The starting design was a nanobody of 113 residues directed at a DUF1905 domain-containing protein from Rhizobium, and it did not settle into any well-defined position on that target. Every structure and binding outcome described here came from computation rather than measurement.

Target sequence: MEFEAEIWKYEGPGGWHFVTVPGDIGFQIKAENGFDGPGWGMIKVRATVQGASVETSIFPDKTSGSYLLPLKASLRKAARLAAGDTIRVRLNIIA

Starting nanobody sequence: DVQLVESGGGLVQPGGSLRLSCAASESIAGFLLLAWYRQGPGEQRELVAVIFVIGATFYADSVKGRFTISRDNAKNMVYLLMSNLRPEDTAVYYCNRDTDGPWGQGTQVTVSS

Here is the predicted structure of the unmutated complex.
Amino acid sequence: MEFEAEIWKYEGPGGWHFVTVPGDIGFQIKAENGFDGPGWGMIKVRATVQGASVETSIFPDKTSGSYLLPLKASLRKAARLAAGDTIRVRLNIIA
Amino acid sequence: DVQLVESGGGLVQPGGSLRLSCAASESIAGFLLLAWYRQGPGEQRELVAVIFVIGATFYADSVKGRFTISRDNAKNMVYLLMSNLRPEDTAVYYCNRDTDGPWGQGTQVTVSS
């Protein structure tokens, strides 16, 4: 599944960067992977941005009602990503 | 490979408290999540609590309000504070960054009158 999102930087420790999965995509993910299951919403994914891929997990975000996708430093370097950029993301569920 | 070592288990009476510790061989600030699991006698391993890198926490319904997961990035430690313990909390407790292992030896918690 594919979507566009803006990269934002988490102000806490670790210097993490995220995108928020759009609500319609997040709802589709819940519907396909168990809407109220025991999984807490944590889902293993392969994320592809500009031809660079990384395996990671998306996790629930109660502020948006959807999921957060972390952008590891290796992916950000490979695809030259920075906070404030709008990017197209392809997610593949691997769990 | 990162190593996660559990400790702090023991024998406790119902209503008692224990704090479990999980020591990491690497910085935990780089982990998306850390979780405590438990496995009771003859049961499958189940997720008990999770803490995300951004600090959000989630708990199994059976422990909500009684258990607290926390992390100390400076010490590379994750904790599970267990209070108001019940016999059904008896299990080997594991911490992990992945649902598929590898698993450590765990730490035994026994709640018995």

Residues are numbered sequentially along each chain, not by an antibody scheme. Each mutant was made from the best design up to that point, called the parent, and compared with it.

The L33Y/F58Y mutant's affinity probably rose above that of the starting design. The binder now had a defined pose, with Y33 in CDR1 lying against the target's W40 and M42, and Y58 in CDR2 just grazing its G39 and W40. Tyrosine offers a broad ring and a polar tip, which may suit such a partly exposed, hydrophobic loop. The credit could not be divided at this stage, and both tyrosines were carried forward.

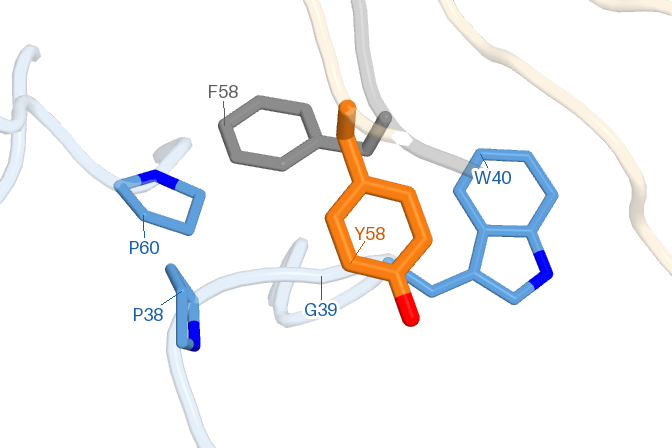
The F58Y change beside target residues P38, G39, W40 and P60, with the old side chain in gray, the new one in orange and the target in blue. Dashes in these pictures mark polar contacts in a single prediction; the discussion ignores those that don't recur across predictions.

With L32Y/T57Y in place, the parent was predicted to remain the better binder. Its L32, in CDR1, had rested on the target's W16, F59 and P70, while its T57, in CDR2, made no lasting contact. The mutant could no longer be placed reliably. A rigid ring may have crowded the leucine's site, although either change could have been responsible, and neither was kept.

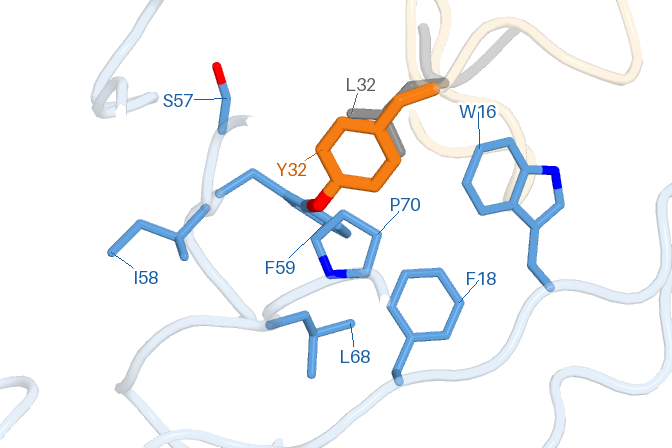
The L32Y change among target residues W16, F18, S57, F59, L68 and P70.

As for L32V/V53T, the binder was expected to bind worse. Valine shortened the side chain at position 32, and threonine put a hydroxyl in place of a methyl on V53, a CDR2 residue that had lain against the target's W16. Both changes removed nonpolar surface facing the same tryptophan, which could explain why the pose became uncertain. The pair was discarded.

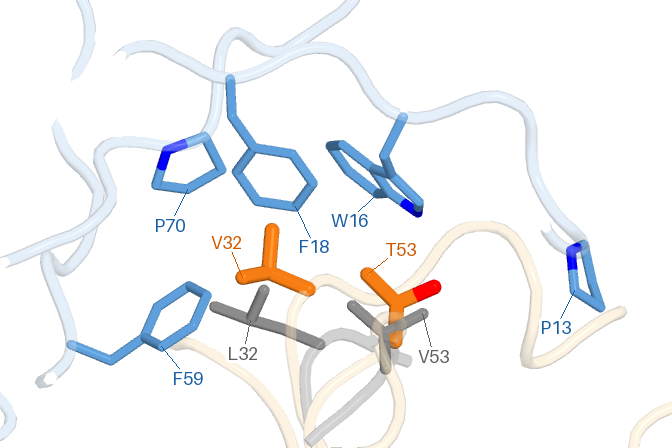
The L32V and V53T changes near target residues P13, W16, F18, F59 and P70.

Engineered into the parent, V53I/Y58R loosened the predicted binding. Isoleucine added bulk where V53 met the target's W16, and arginine replaced the ring beside the target's G39 and W40 with a flexible, charged chain. No dependable pose remained to show which mattered more, and the parent was retained.

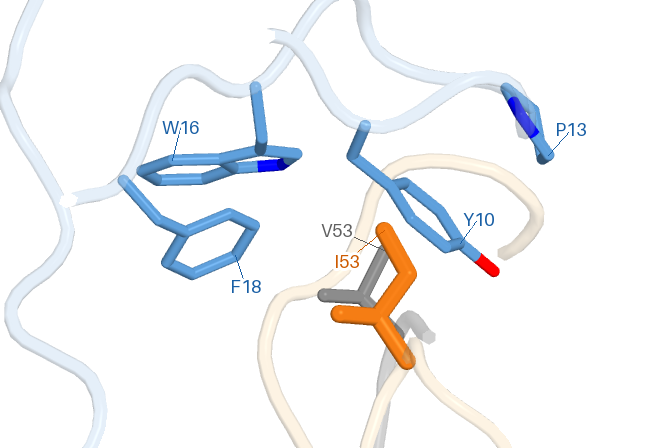
The V53I change near target residues Y10, P13, W16 and F18.

In the L32G/T57R mutant, the modelled interaction was weakened and the pose was again ill-defined. Glycine left no side chain to cover the target's W16, F59 and P70, while arginine added charge at a binder position with no regular partner. The lost hydrophobic contact seemed the likelier cause, but was not tested alone. Both changes were dropped.

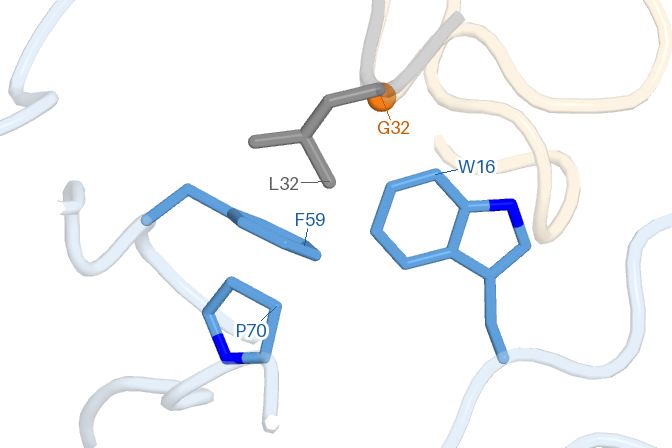
The L32G change with target residues W16, F59 and P70, the mutant laid onto the parent's pose.

The affinity of the single mutant L32Y probably sank below the parent's. This change was enough by itself to unsettle the pose, so the earlier L32Y/T57Y result needed no contribution from position 57. The patch formed by the target's W16, F59 and P70 apparently required a particular shape as well as hydrophobicity, and leucine stayed.

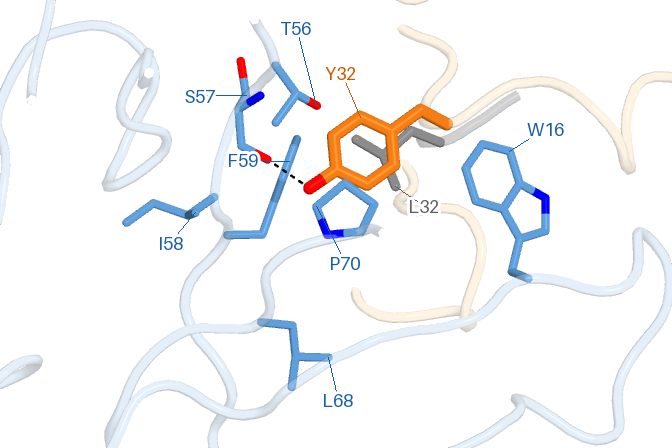
The L32Y change among target residues W16, T56, S57, F59, L68 and P70.

With G30Q, the parent was predicted to be outperformed. G30 in CDR1 had only brushed the target's W16, and glutamine brushed G14 as well. Such light contact explained little, though replacing glycine may also have restrained the binder's loop. Q30 became part of the parent.

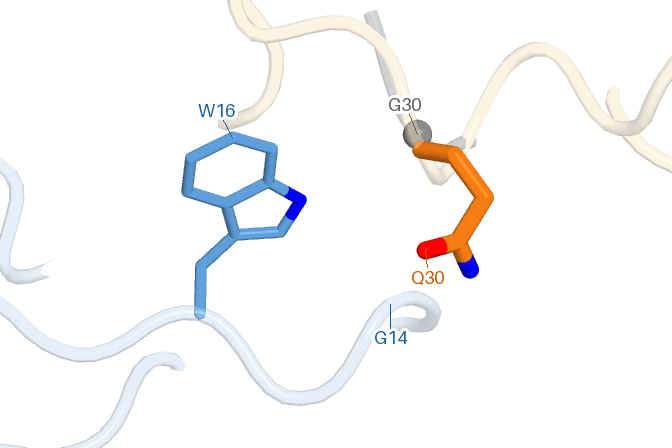
The G30Q change beside target residues G14 and W16.

As for F52T, the computed binding improved. F52 in CDR2 had leaned on the target's F59, whereas the smaller threonine reached both F59 and W40, and the binder's framework residue L47 came to rest on the target's G39. Removing a bulky ring plausibly let the two surfaces sit closer together, so a smaller side chain need not mean less contact. T52 was kept.

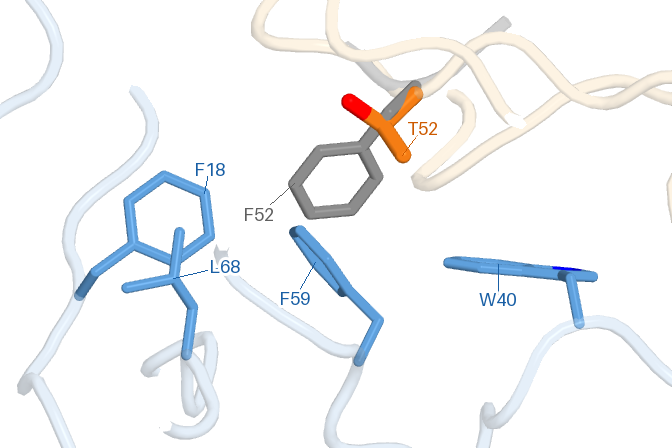
The F52T change near target residues F18, W40, F59 and L68.

Introducing A29T/A56S tightened the predicted binding. Like the alanine before it, T29 in CDR1 lay against the target's P13 and formed a backbone hydrogen bond to its W16. Position 56 in CDR2 stayed clear of the target with either residue. The unchanged contacts did not account for the gain or assign it to one change, and both were carried forward.

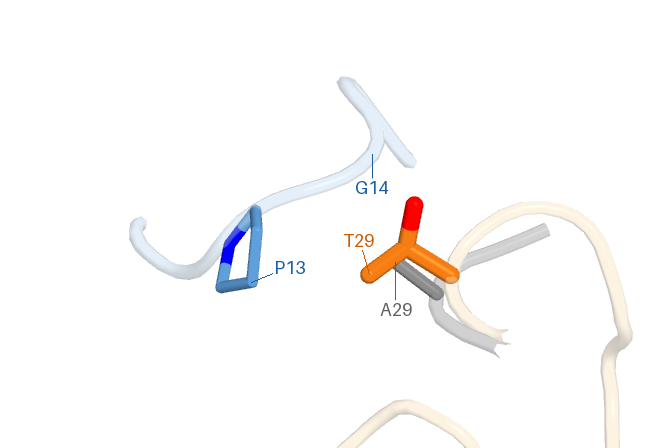
The A29T change beside target residues P13 and G14.

In the Y59D/T99G/D100L/G101D mutant, the modelled interaction was strengthened. This came despite the loss of a salt bridge between D100 in CDR3 and the target's K44. None of the new residues, at position 59 in CDR2 or 99 to 101 in CDR3, held a contact with the target, so any benefit was presumably indirect. Exposed salt bridges often contribute little because water competes for both charges. All four changes entered the parent.

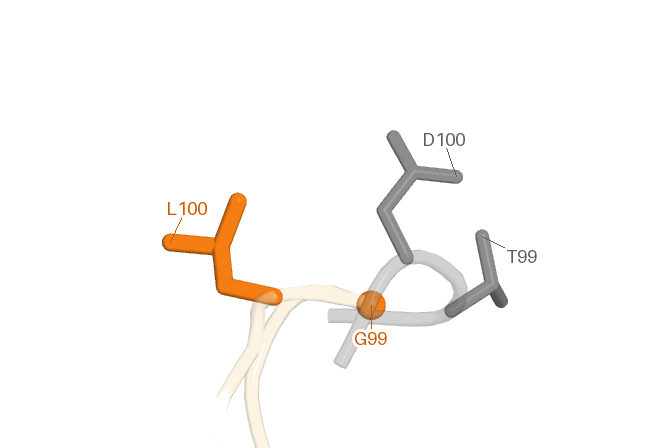
The D100L and T99G changes, with the old binder laid onto the new pose and no target residue close enough to be drawn.

The Y33L mutant's affinity probably fell far below the parent's. This reversion kept contact with the target's M42 but gave up W40, and the effects spread. The binder's L32 parted from target F59, its L47 from G39 and its T52 from W40, while its V50 and Y58 picked up M42. The tyrosine therefore appeared to help seat the whole interface, and it was retained.

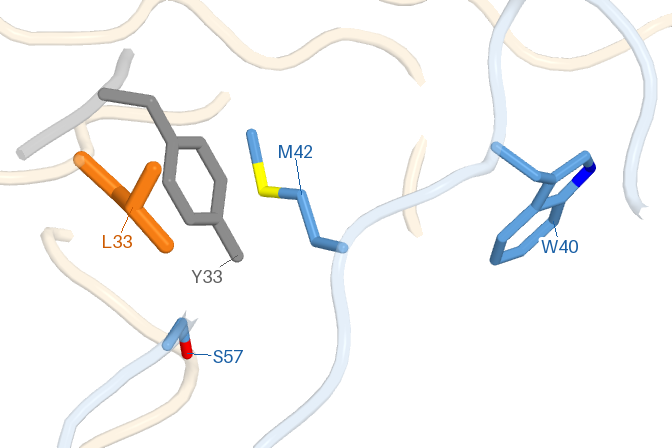
The Y33L change near target residues W40, M42 and S57.

With L34M/V50E, the parent was expected to be surpassed. V50 in CDR2 had lain against the target's W40, whereas E50 lay along M42 and hydrogen-bonded to its backbone. Glutamate suits such a role because its carboxylate can accept a bond from an exposed backbone amide while its methylenes touch a nonpolar side chain. Position 34 in CDR1 made no lasting contact before or after.

Neighbouring contacts shifted too. The binder's L32 exchanged target F59 for M42 and S57, its Y58 gained G41, and its Y33 and T52 left W40. The new hydrogen bond was a plausible source of the gain, although E50 was never tested apart from M34. Both were adopted.

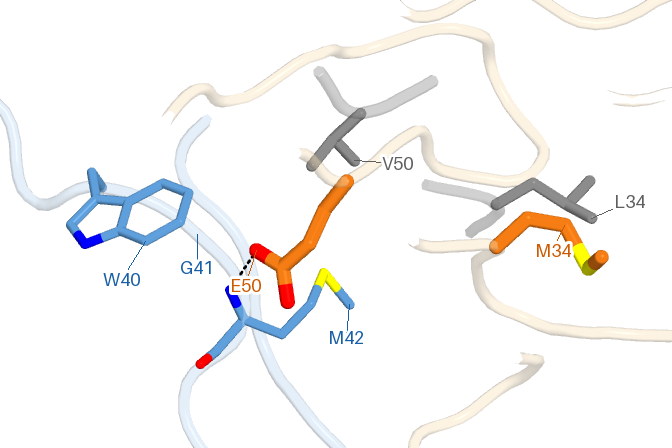
The V50E and L34M changes, shown with target residues W40, G41 and M42.

As for T29K, the binder was predicted to bind far worse. Lysine preserved both the contact with the target's P13 and the backbone hydrogen bond to its W16, so the contacts offered no explanation. Since alanine and threonine had both been accommodated, a long, charged side chain may simply have been ill-suited to this spot. T29 remained.

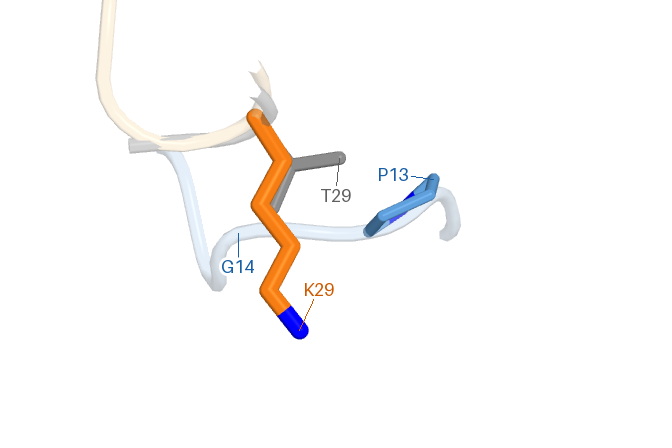
The T29K change beside target residues P13 and G14.

Engineered into the parent, Y33H/Y58S greatly loosened the computed binding. Histidine still met the target's M42, but much more was lost at position 58. By this stage the parent's Y58 spread across the target's W40, G41, F59 and P60 and hydrogen-bonded to the P60 backbone, whereas serine merely skimmed G39. The binder's E50 also lost its hold on M42, though L32 regained target F59. Serine was probably too short to stand in for the ring, but H33 may have shared the blame. Neither change was kept.

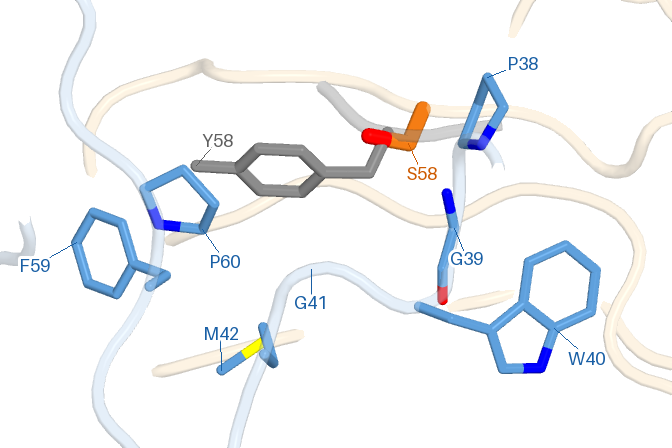
The Y58S change near target residues G39, W40, G41, M42, F59 and P60.

In the F31V/Y33K mutant, the predicted interaction was severely weakened. Position 31 in CDR1 touched the target's W16 only lightly with either residue. K33 still lay against the target's M42, yet the hydrogen bond from the binder's E50 to that residue disappeared, as it had in the mutant carrying H33. This suggested that Y33 helped to align the two, although an effect of V31 could not be excluded. The parent was unchanged.

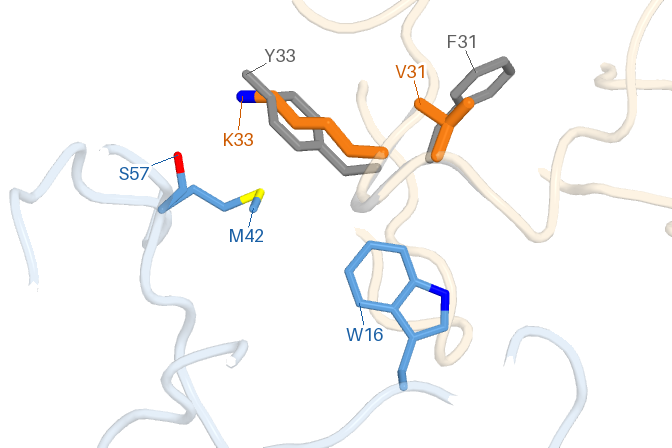
The Y33K and F31V changes near target residues W16, M42 and S57.

The L32V/D59M mutant's affinity probably dropped below the parent's. Valine kept the target's W16 and P70 and touched its F59, but no longer reached M42 or S57. The binder's Y58 traded target F59 for M42, and E50 lost its backbone hydrogen bond. Binder position 59 only grazed the target's W40 with either residue, so the shortened side chain at 32 was the likelier, though unproven, cause. The pair was rejected.

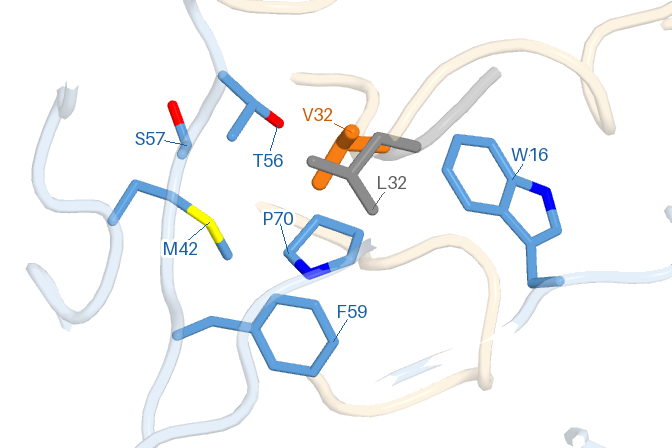
The L32V change among target residues W16, M42, T56, S57, F59 and P70.

The best design overall was thus the one obtained with L34M/V50E. It carried A29T/G30Q/L33Y/L34M/V50E/F52T/A56S/F58Y/Y59D/T99G/D100L/G101D, had a well-defined modelled interface, and was predicted to bind far better than the starting design.

Final nanobody sequence: DVQLVESGGGLVQPGGSLRLSCAASESITQFLYMAWYRQGPGEQRELVAEITVIGSTYDADSVKGRFTISRDNAKNMVYLLMSNLRPEDTAVYYCNRDGLDPWGQGTQVTVSS

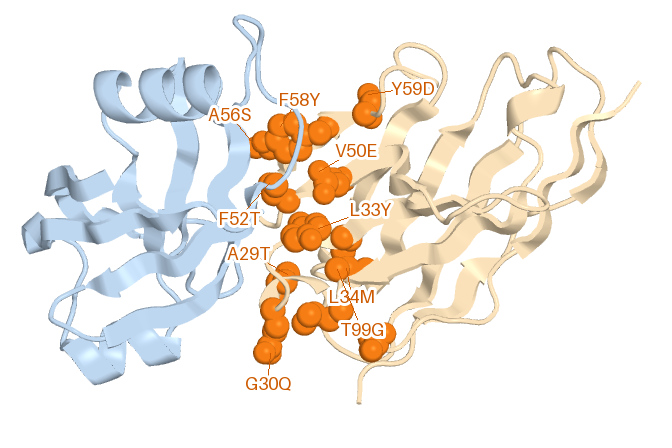
The whole final complex, with the target in pale blue, the binder in pale orange and the side chains that differ from the start as orange spheres.

Taken together, the predictions favored a binder that used CDR1 and CDR2 to cover a largely hydrophobic surface, made up of the target's loops around W16 and M42 and its strand residues F18, S57, F59, P60 and P70. In CDR1, they favored a small residue such as threonine at 29, leucine at 32 and tyrosine at 33. In CDR2, the preferred arrangement had compact threonine at 52, tyrosine at 58 and glutamate at 50, the last two pairing nonpolar contact with hydrogen bonds to the target's backbone. The binder's V53 on target W16, its I54 on Y10, F18 and F59, and its framework L47 on W40 completed the interface, although I54 and L47 were never varied. The CDR3 salt bridge was dispensable.

The clearest changes to avoid, each predicted to be harmful by itself, were lysine at binder position 29, tyrosine at 32 and leucine at 33. On the weaker evidence of paired changes, the predictions also disfavored shortening L32, replacing V53 with threonine or isoleucine, and exchanging Y33 or Y58 for a smaller polar or a positively charged side chain.